Scientist: The target is RaiA, a bacterial ribosome-associated translation inhibitor, and the binder is an 82-residue minibinder made of helices. Nothing we discuss has been made or tested in a lab: both the structures and the binding effects are computed predictions.
The target's sequence: MRITARNFELTETLREYISKRLGHLNRYSDHIIDSEIILIEERGQYKGEMIVKVKGRTIKAETKDNDVLKVVDELKDIVIRELKKYEEKLKDHRR
The starting binder: SKAERRRRKLARLAEELKGASEEDPEATYQRLVAELKALEREQEAAGEEDEEFEREIALTLQKAFVAYRRSMKRQQARRRAQ

Backbone model:
């Protein structure tokens, strides 16, 4: 997972935690090609974008909060839900 | 228990950060980092996984760093205005 921080510095401890927190997406899909999270600080608020490329599709999520880890958690939840939907559609087309 | 003591100490450090004085931001930051890192080492040495504790350590260290950088920027701005 690539982690990009804009307009603020991530401490190494926080970078490692985010990487660990997001490191389990492959449990929800075997079709992930690439994944990235972009975090942007603006006046004490954080905007996050998460981009997950799967076969035939790109999943994008975004959210904002004044707590950077709430941003990460919300993005993870949105992406997991979208990955589950993607996998269900694949099952429906397998014949 | 030792895990409860660590959690209470972490909560105190997080609260201290909210009320931190700007009188000596370098010394304040260095002290908070040292105490947070000592708690991290204690939790690792105990060999128990505690994801919530790890999360709060990472978040508190990040908040301490941000507060320190803001204080240093304000001091630099005051020096330029003089």
């Amino acid at each position: 997972m690539r982690i990009t921080a804009r307009n603020f510095e991530l401490t190494e401890t926080l970078r490692e935690y985010i990487s660990k927190r997001l490191g389990h997406l492959n449990r929800y899909s075997d079709h992930i090609i690439d994944s990235e999270i972009i975090l942007i600080e603006e006046r004490g608020q954080y905007k996050g974008e998460m981009i997950v490329k799967v076969k035939g599709r790109t999943i994008k999520a975004e959210t904002k909060d004044n707590d950077v880890l709430k941003v990460v958690d919300e993005l993870k939840d949105i992406v997991i839900r979208e990955l589950k939907k993607y996998e269900e559609k694949l099952k429906d087309h397998r014949r | 228990s030792k895990a409860e003591r660590r959690r209470r100490k972490l909560a105190r450090l997080a609260e201290e950060l909210k009320g931190a004085s700007e009188e000596d931001p370098e010394a304040t930051y260095q002290r908070l980092v040292a105490e947070l890192k000592a708690l991290e080492r204690e939790q690792e040495a105990a060999g128990e996984e505690d994801e919530e504790f790890e999360r709060e350590i990472a978040l508190t260290l990040q908040k301490a760093f941000v507060a320190y950088r803001r204080s240093m920027k304000r001091q630099q701005a005051r020096r330029r205005a003089q």
How does that starting design sit?

Colleague: Mostly through its third helix, which lies against a target helix holding Thr13, Leu14, Tyr17 and Lys20. The binder's Ala58 and Leu61 pack there, while its Glu54 pairs with the target's Lys20. Nearby, the binder's Arg55 reaches the target's Tyr17, Leu69 and Asp73. Further along, Gln62, Phe65 and Arg69 meet the target loop around Glu9 and Thr11. The second helix adds a hydrogen bond from Lys37 to the target's Thr13.

Scientist: Trial 1 is valine 66 to asparagine, on the third helix. Val66 has no steady contact with the target. Does the swap leave the binder's predicted affinity intact?

Colleague: No, predicted affinity increases, so Asn66 joins the parent. It now hydrogen-bonds to the target's Tyr46, and the binder's Gln62 also packs against Thr11. The likely reason is that a polar amide can bond with the tyrosine where valine cannot.

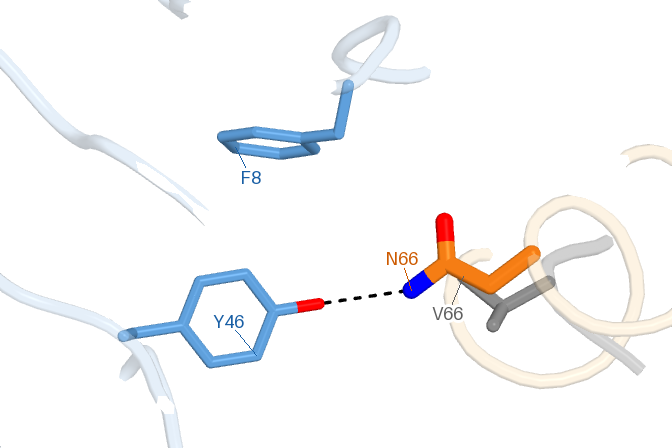
Valine 66 to asparagine, with the target's Phe8 and Tyr46 drawn; the old side chain is gray, the new one orange and the target's residues blue. The close-ups each come from a single predicted structure, whose polar contacts are dashed; the text follows the consensus of the predictions, so the two can differ.

Scientist: Trial 2 is glutamate 51 to asparagine, also on the third helix. Glu51 forms a salt bridge with the target's Arg21. Should we expect this variant to bind worse than the parent?

Colleague: Yes, it is predicted to bind worse, so Glu51 stays. Asn51 makes only slight contact with the target's Tyr17. Asparagine is shorter and uncharged, so the loss probably reflects the missing charge pair with Arg21.

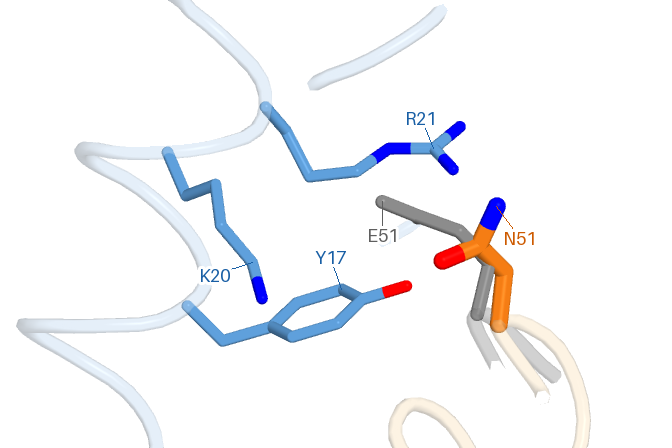
Glutamate 51 to asparagine, with the target's Tyr17, Lys20 and Arg21 drawn.

Scientist: Trial 3 moves to the second helix: glutamate 40 to lysine. Glu40 only grazes the target's Thr13. Does the swap favour or disfavour binding?

Colleague: It is predicted to favour binding, and Lys40 enters the parent. The new side chain packs against Thr13, although the binder's Lys37 gives up its hydrogen bond to that same residue. The target's Glu16 is close by, so replacing a negative charge with a positive one may be what helps.

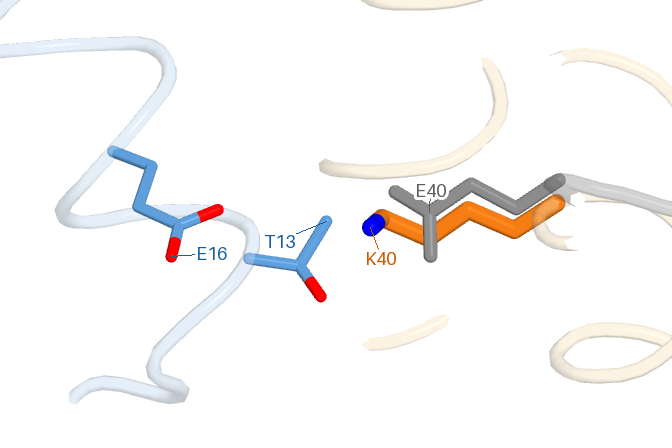
Glutamate 40 to lysine, with the target's Thr13 and Glu16 drawn.

Scientist: Trial 4 is leucine 32 to phenylalanine, on the second helix. Leu32 has no steady contact with the target. Is predicted affinity left intact?

Colleague: Yes, it is essentially intact, and with no gain to bank, the parent keeps Leu32. Phe32 doesn't settle against the target either. A swap this far from the interface would plausibly matter little.

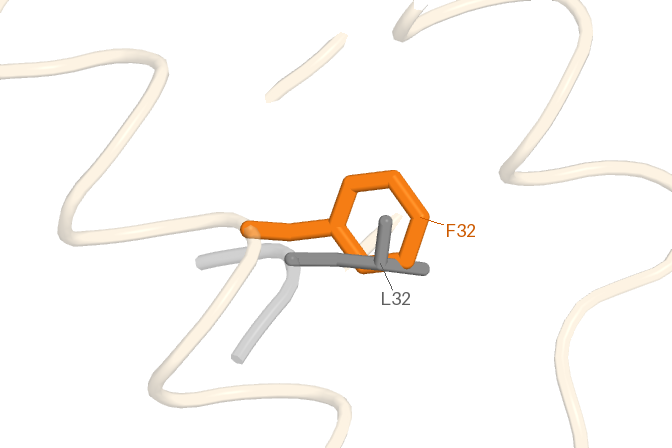
Leucine 32 to phenylalanine, with no target residue close enough to be drawn.

Scientist: Trial 5 is phenylalanine 65 to valine, on the third helix. Phe65 packs against the target's Glu9 and Thr11. Should the valine variant bind worse than the parent?

Colleague: No, it is predicted to bind better, and Val65 is carried forward. It still packs against Glu9 and Thr11. The binder's Glu44 now sits near the target's Glu16, a like-charge pairing that shouldn't help. The listed contacts don't explain the gain; perhaps a smaller hydrophobic side chain simply fits this loop better than a bulky ring.

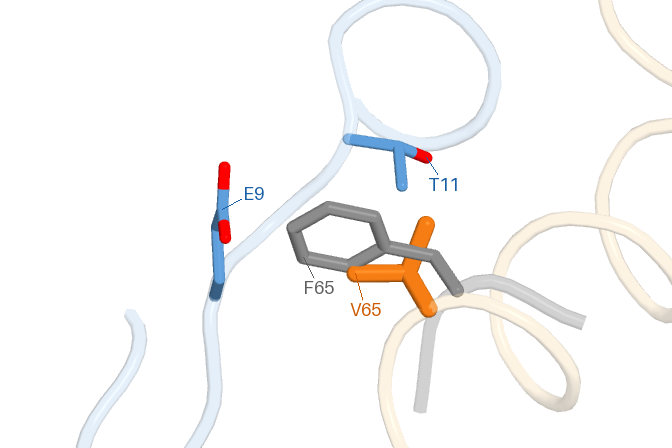
Phenylalanine 65 to valine, with the target's Glu9 and Thr11 drawn.

Scientist: Trial 6 is glutamate 54 to serine, on the third helix. Glu54 holds a salt bridge with the target's Lys20. Does the swap favour or disfavour binding?

Colleague: It is predicted to disfavour binding, so the parent keeps Glu54. Ser54 packs against the target's Tyr17, and the binder's Glu51 gains packing and a hydrogen bond there. Against that, the Lys20 pair is gone, and so is the one between the binder's Arg55 and the target's Asp73. Serine has no charge to offer Lys20, which probably accounts for at least part of the loss.

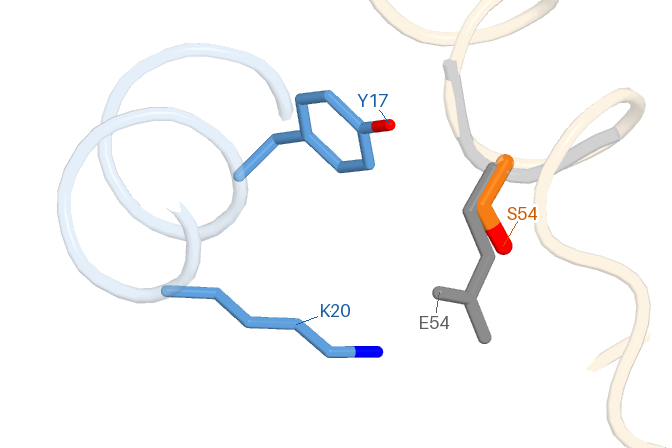
Glutamate 54 to serine, with the target's Tyr17 and Lys20 drawn.

Scientist: Trial 7 is arginine 55 to glutamate, in the middle of the third helix. Arg55 packs against the target's Tyr17 and Leu69 and pairs with Asp73, though it also sits near the like-charged Arg21. Is predicted affinity intact after this charge reversal?

Colleague: No, it drops by a large margin, and Arg55 stays. Glu55 keeps the packing and gains a salt bridge with Arg21. It loses the attraction to Asp73, however, and the binder's Glu54 and Ala58 lose their contacts with Lys20 and Leu14. A negative charge near Asp73 is probably unwelcome, and the new pair doesn't make up for it.

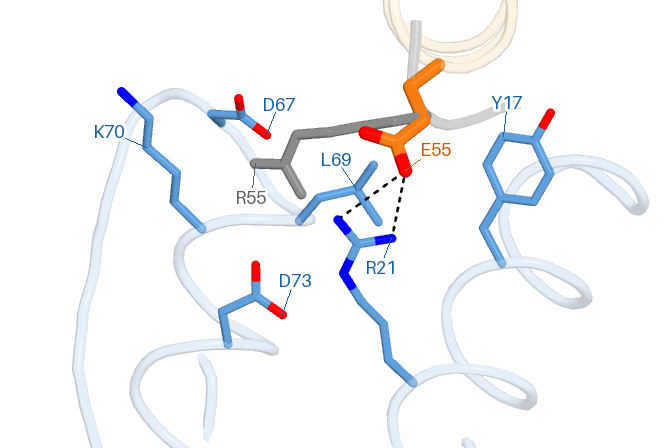
Arginine 55 to glutamate, with the target's Tyr17, Arg21, Asp67, Leu69, Lys70 and Asp73 drawn.

Scientist: Trial 8 puts methionine at the same place: arginine 55 to methionine. The old contacts are those just described. Should this variant bind worse than the parent?

Colleague: Yes, far worse by prediction, so the parent is unchanged. Met55 still packs against Tyr17 but not Leu69, and it cannot pair with Asp73. Glu54 and Ala58 again lose their contacts with Lys20 and Leu14, while Gln62 and Asn66 pick up packing on the target's Leu10 and Phe8. Methionine is long but uncharged, so length alone doesn't seem to replace arginine.

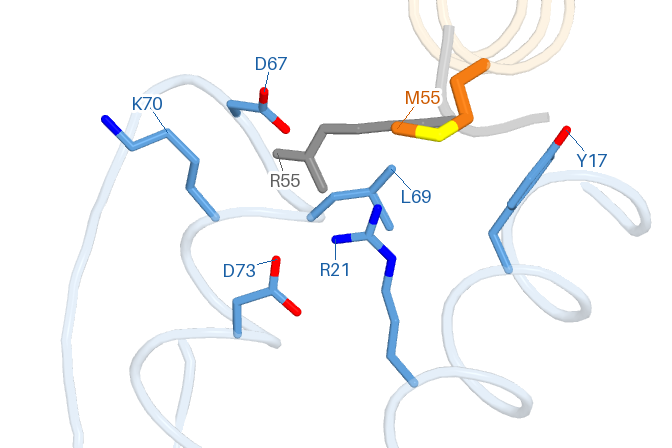
Arginine 55 to methionine, with the target's Tyr17, Arg21, Asp67, Leu69, Lys70 and Asp73 drawn.

Scientist: Trial 9 is leucine 59 to serine, on the third helix. Leu59 packs against the target's Asp67 and Leu69. Does the swap favour or disfavour binding?

Colleague: It is predicted to disfavour binding strongly, and Leu59 remains. Ser59 touches Leu69 but no longer Asp67. The binder's Ala58 shifts from Leu14 to Leu69, and its Glu49 picks up a salt bridge with Lys20. The likely cost is hydrophobic surface, since serine is small and polar.

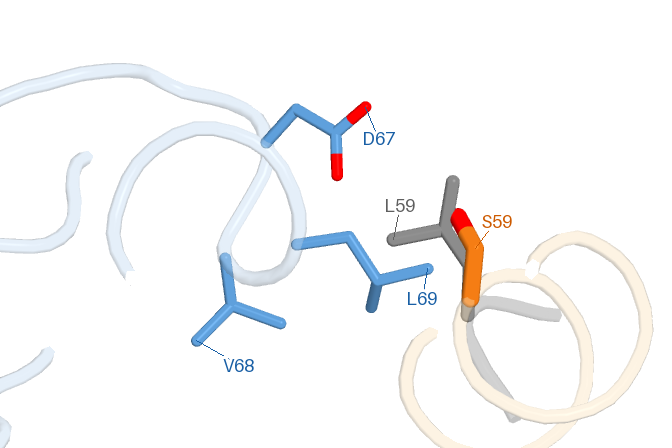
Leucine 59 to serine, with the target's Asp67, Val68 and Leu69 drawn.

Scientist: Trial 10 is arginine 69 to glutamate, further along the third helix. Arg69 forms a salt bridge with the target's Glu9. Is predicted affinity intact?

Colleague: Yes, it is about the same, and the parent keeps Arg69. Glu69 hardly contacts Glu9, Val65 stops packing on that residue, and Arg55 loses its pair with Asp73. Those losses would suggest a penalty, so the contacts don't explain the result. The Arg69 salt bridge may simply contribute little.

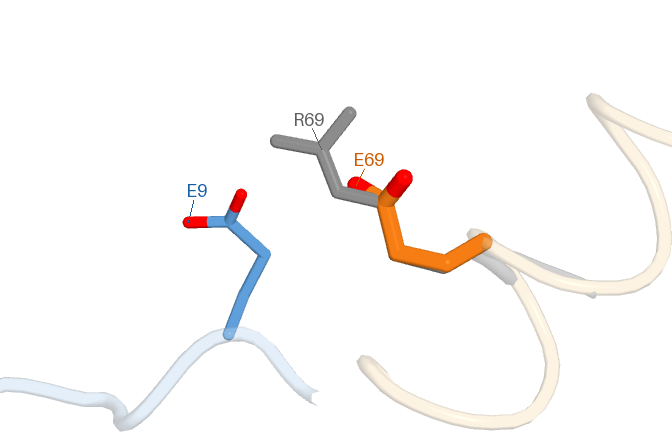
Arginine 69 to glutamate, with the target's Glu9 drawn.

Scientist: Trial 11 is leucine 61 to alanine, on the third helix. Leu61 packs against the target's Thr13. Should the alanine variant bind worse than the parent?

Colleague: Yes, far worse by prediction, so Leu61 stays. Ala61 still touches Thr13, but the binder's Lys40 no longer does, and Ala58 loses Leu14. Alanine offers much less hydrophobic surface, which probably weakens the packing here.

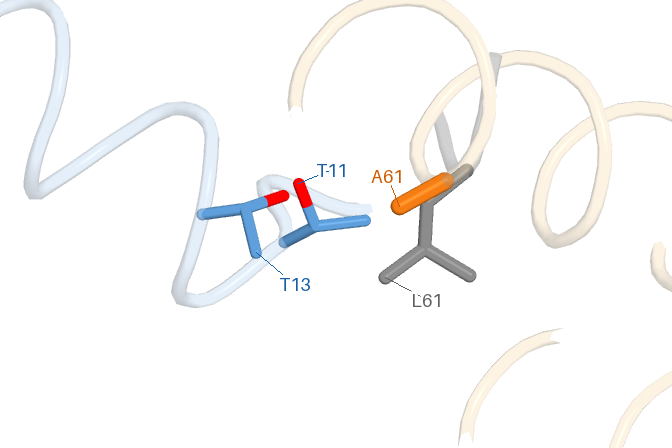
Leucine 61 to alanine, with the target's Thr11 and Thr13 drawn.

Scientist: Trial 12 returns to the third helix's position 65: valine 65 to lysine. Val65 packs against the target's Glu9 and Thr11. Does the swap favour or disfavour binding?

Colleague: It is predicted to disfavour binding, and Val65 stays. Lys65 keeps both contacts and even adds a salt bridge with Glu9. Elsewhere, Arg55 loses its pair with Asp73 and Leu59 loses Asp67. A hydrophobic side chain seems to suit this spot better than a charged one, even with an opposite charge in reach.

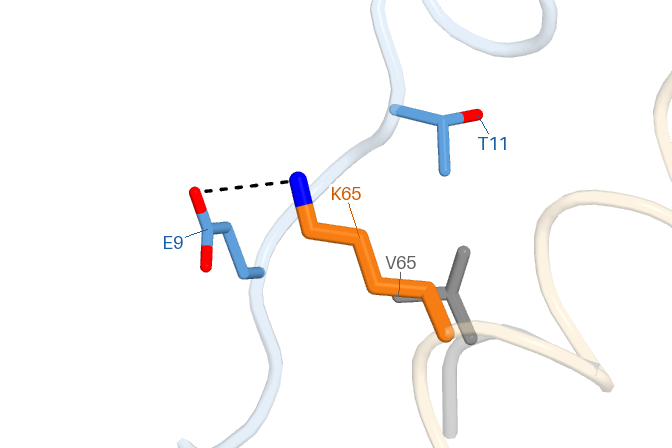
Valine 65 to lysine, with the target's Glu9 and Thr11 drawn.

Scientist: Trial 13 is arginine 55 to valine. Again, Arg55 packs against the target's Tyr17 and Leu69 and pairs with Asp73. Is predicted affinity intact?

Colleague: No, it drops, and Arg55 stays. Val55 still packs against Tyr17 and Leu69, but the Asp73 pair is gone, as are the Glu54 and Ala58 contacts with Lys20 and Leu14. Since the direct packing survives, the missing positive charge is the likelier culprit.

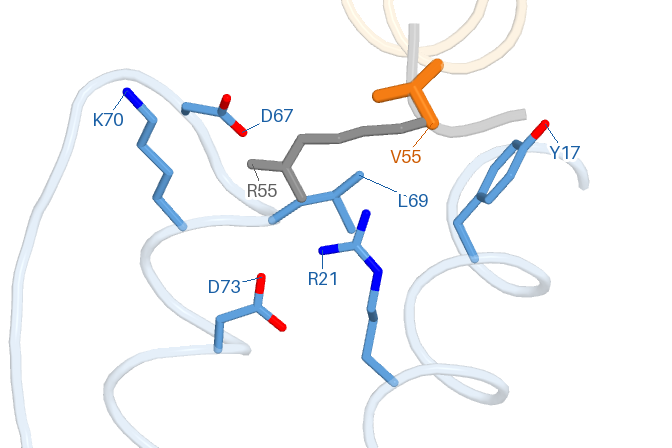
Arginine 55 to valine, with the target's Tyr17, Arg21, Asp67, Leu69, Lys70 and Asp73 drawn.

Scientist: Trial 14 is lysine 40 to arginine, on the second helix. Lys40 packs against the target's Thr13. Should the arginine variant bind worse than the parent?

Colleague: Yes, worse by prediction, so Lys40 stays. Yet Arg40 keeps the packing and adds a hydrogen bond to Thr13 and a salt bridge with Glu16. The contacts don't explain this drop, and positive charge alone evidently isn't the whole story here.

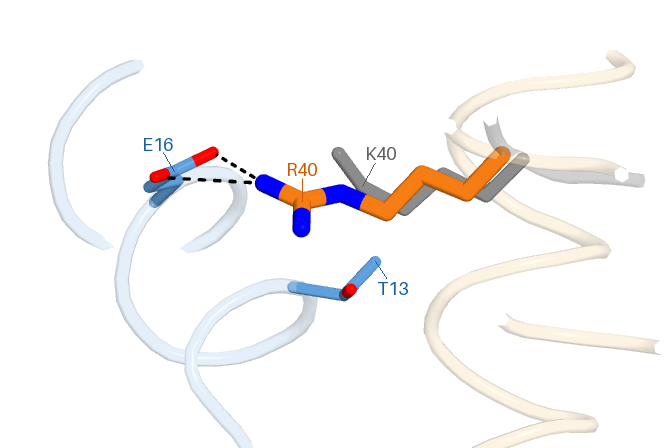
Lysine 40 to arginine, with the target's Thr13 and Glu16 drawn.

Scientist: Trial 15 is valine 65 to glutamine, where Val65 packs against the target's Glu9 and Thr11. Does the swap favour or disfavour binding?

Colleague: It is predicted to disfavour binding strongly, and the parent holds. Gln65 keeps Thr11 but loses Glu9. As with lysine, a polar side chain probably gives up hydrophobic packing that valine supplies.

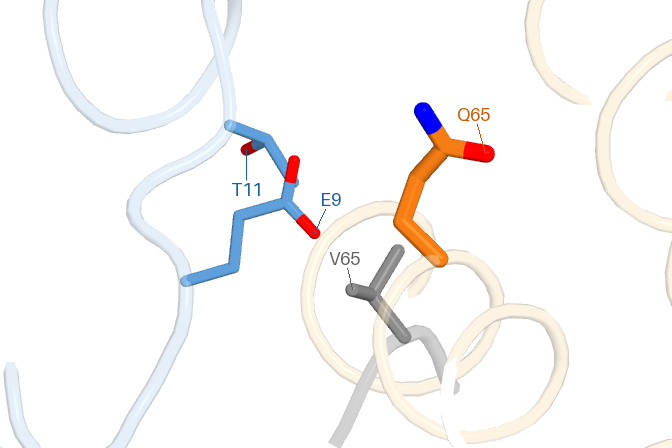
Valine 65 to glutamine, with the target's Glu9 and Thr11 drawn.

Scientist: Trial 16 is isoleucine 57 to threonine, on the third helix. Ile57 has no steady contact with the target. Is predicted affinity intact?

Colleague: No, it drops, so Ile57 stays. Thr57 makes no steady contact either, so the interface doesn't explain the loss. Ile57 may instead help pack the binder's own helices together, which a more polar threonine would do less well.

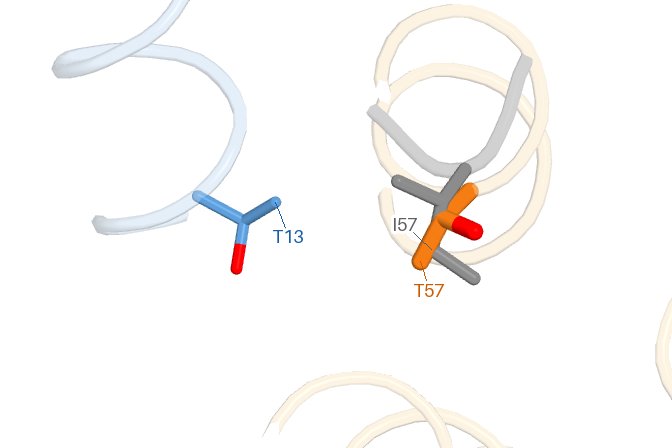
Isoleucine 57 to threonine, with the target's Thr13 drawn.

Scientist: Which design ends up best, then?

Colleague: The parent after trial 5, which differs from the start by lysine 40, valine 65 and asparagine 66. It is predicted to bind far better than the starting design, with a confident modelled interface.
The final binder: SKAERRRRKLARLAEELKGASEEDPEATYQRLVAELKALKREQEAAGEEDEEFEREIALTLQKAVNAYRRSMKRQQARRRAQ

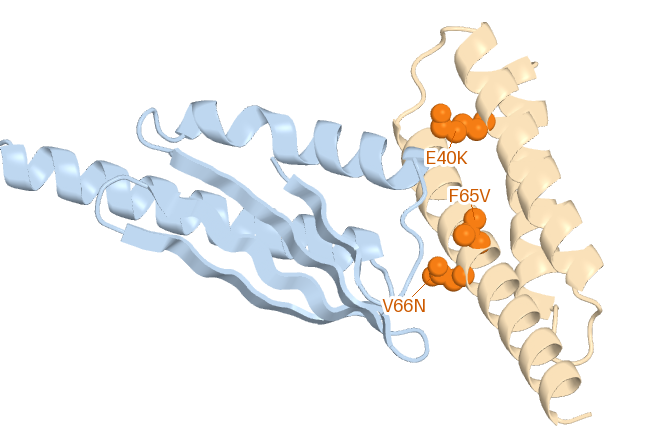
The whole final complex, with the target pale blue, the binder pale orange, and the side chains that differ from the start shown as orange spheres.

Scientist: What does this target want from a binder?

Colleague: The predictions favor a third helix that combines hydrophobic packing with well-placed charges. Leucines at 59 and 61 cover the target's Leu69 and Thr13, and cutting either down to a small residue is costly. Arginine at 55 matters most clearly: glutamate, methionine and valine all do worse, so keep a positive charge near the target's Asp73. Keep glutamates at 51 and 54 facing Arg21 and Lys20.

At position 65, the predictions favor compact and hydrophobic: valine beats phenylalanine, and lysine and glutamine both fall short of valine. At 66, asparagine suits Tyr46 better than valine does. At 40, lysine beats both glutamate and arginine, though the reason for the second is unclear.

Scientist: And what should we avoid?

Colleague: Avoid counting contacts as if each were a gain. Lysine 65, arginine 40 and glutamate 55 all form new salt bridges and still rank lower. Position 69 tolerates a charge reversal, so its salt bridge is a weak guide. And don't treat residues away from the target as free to change: leucine 32 accepts phenylalanine, but isoleucine 57 doesn't accept threonine without a predicted loss.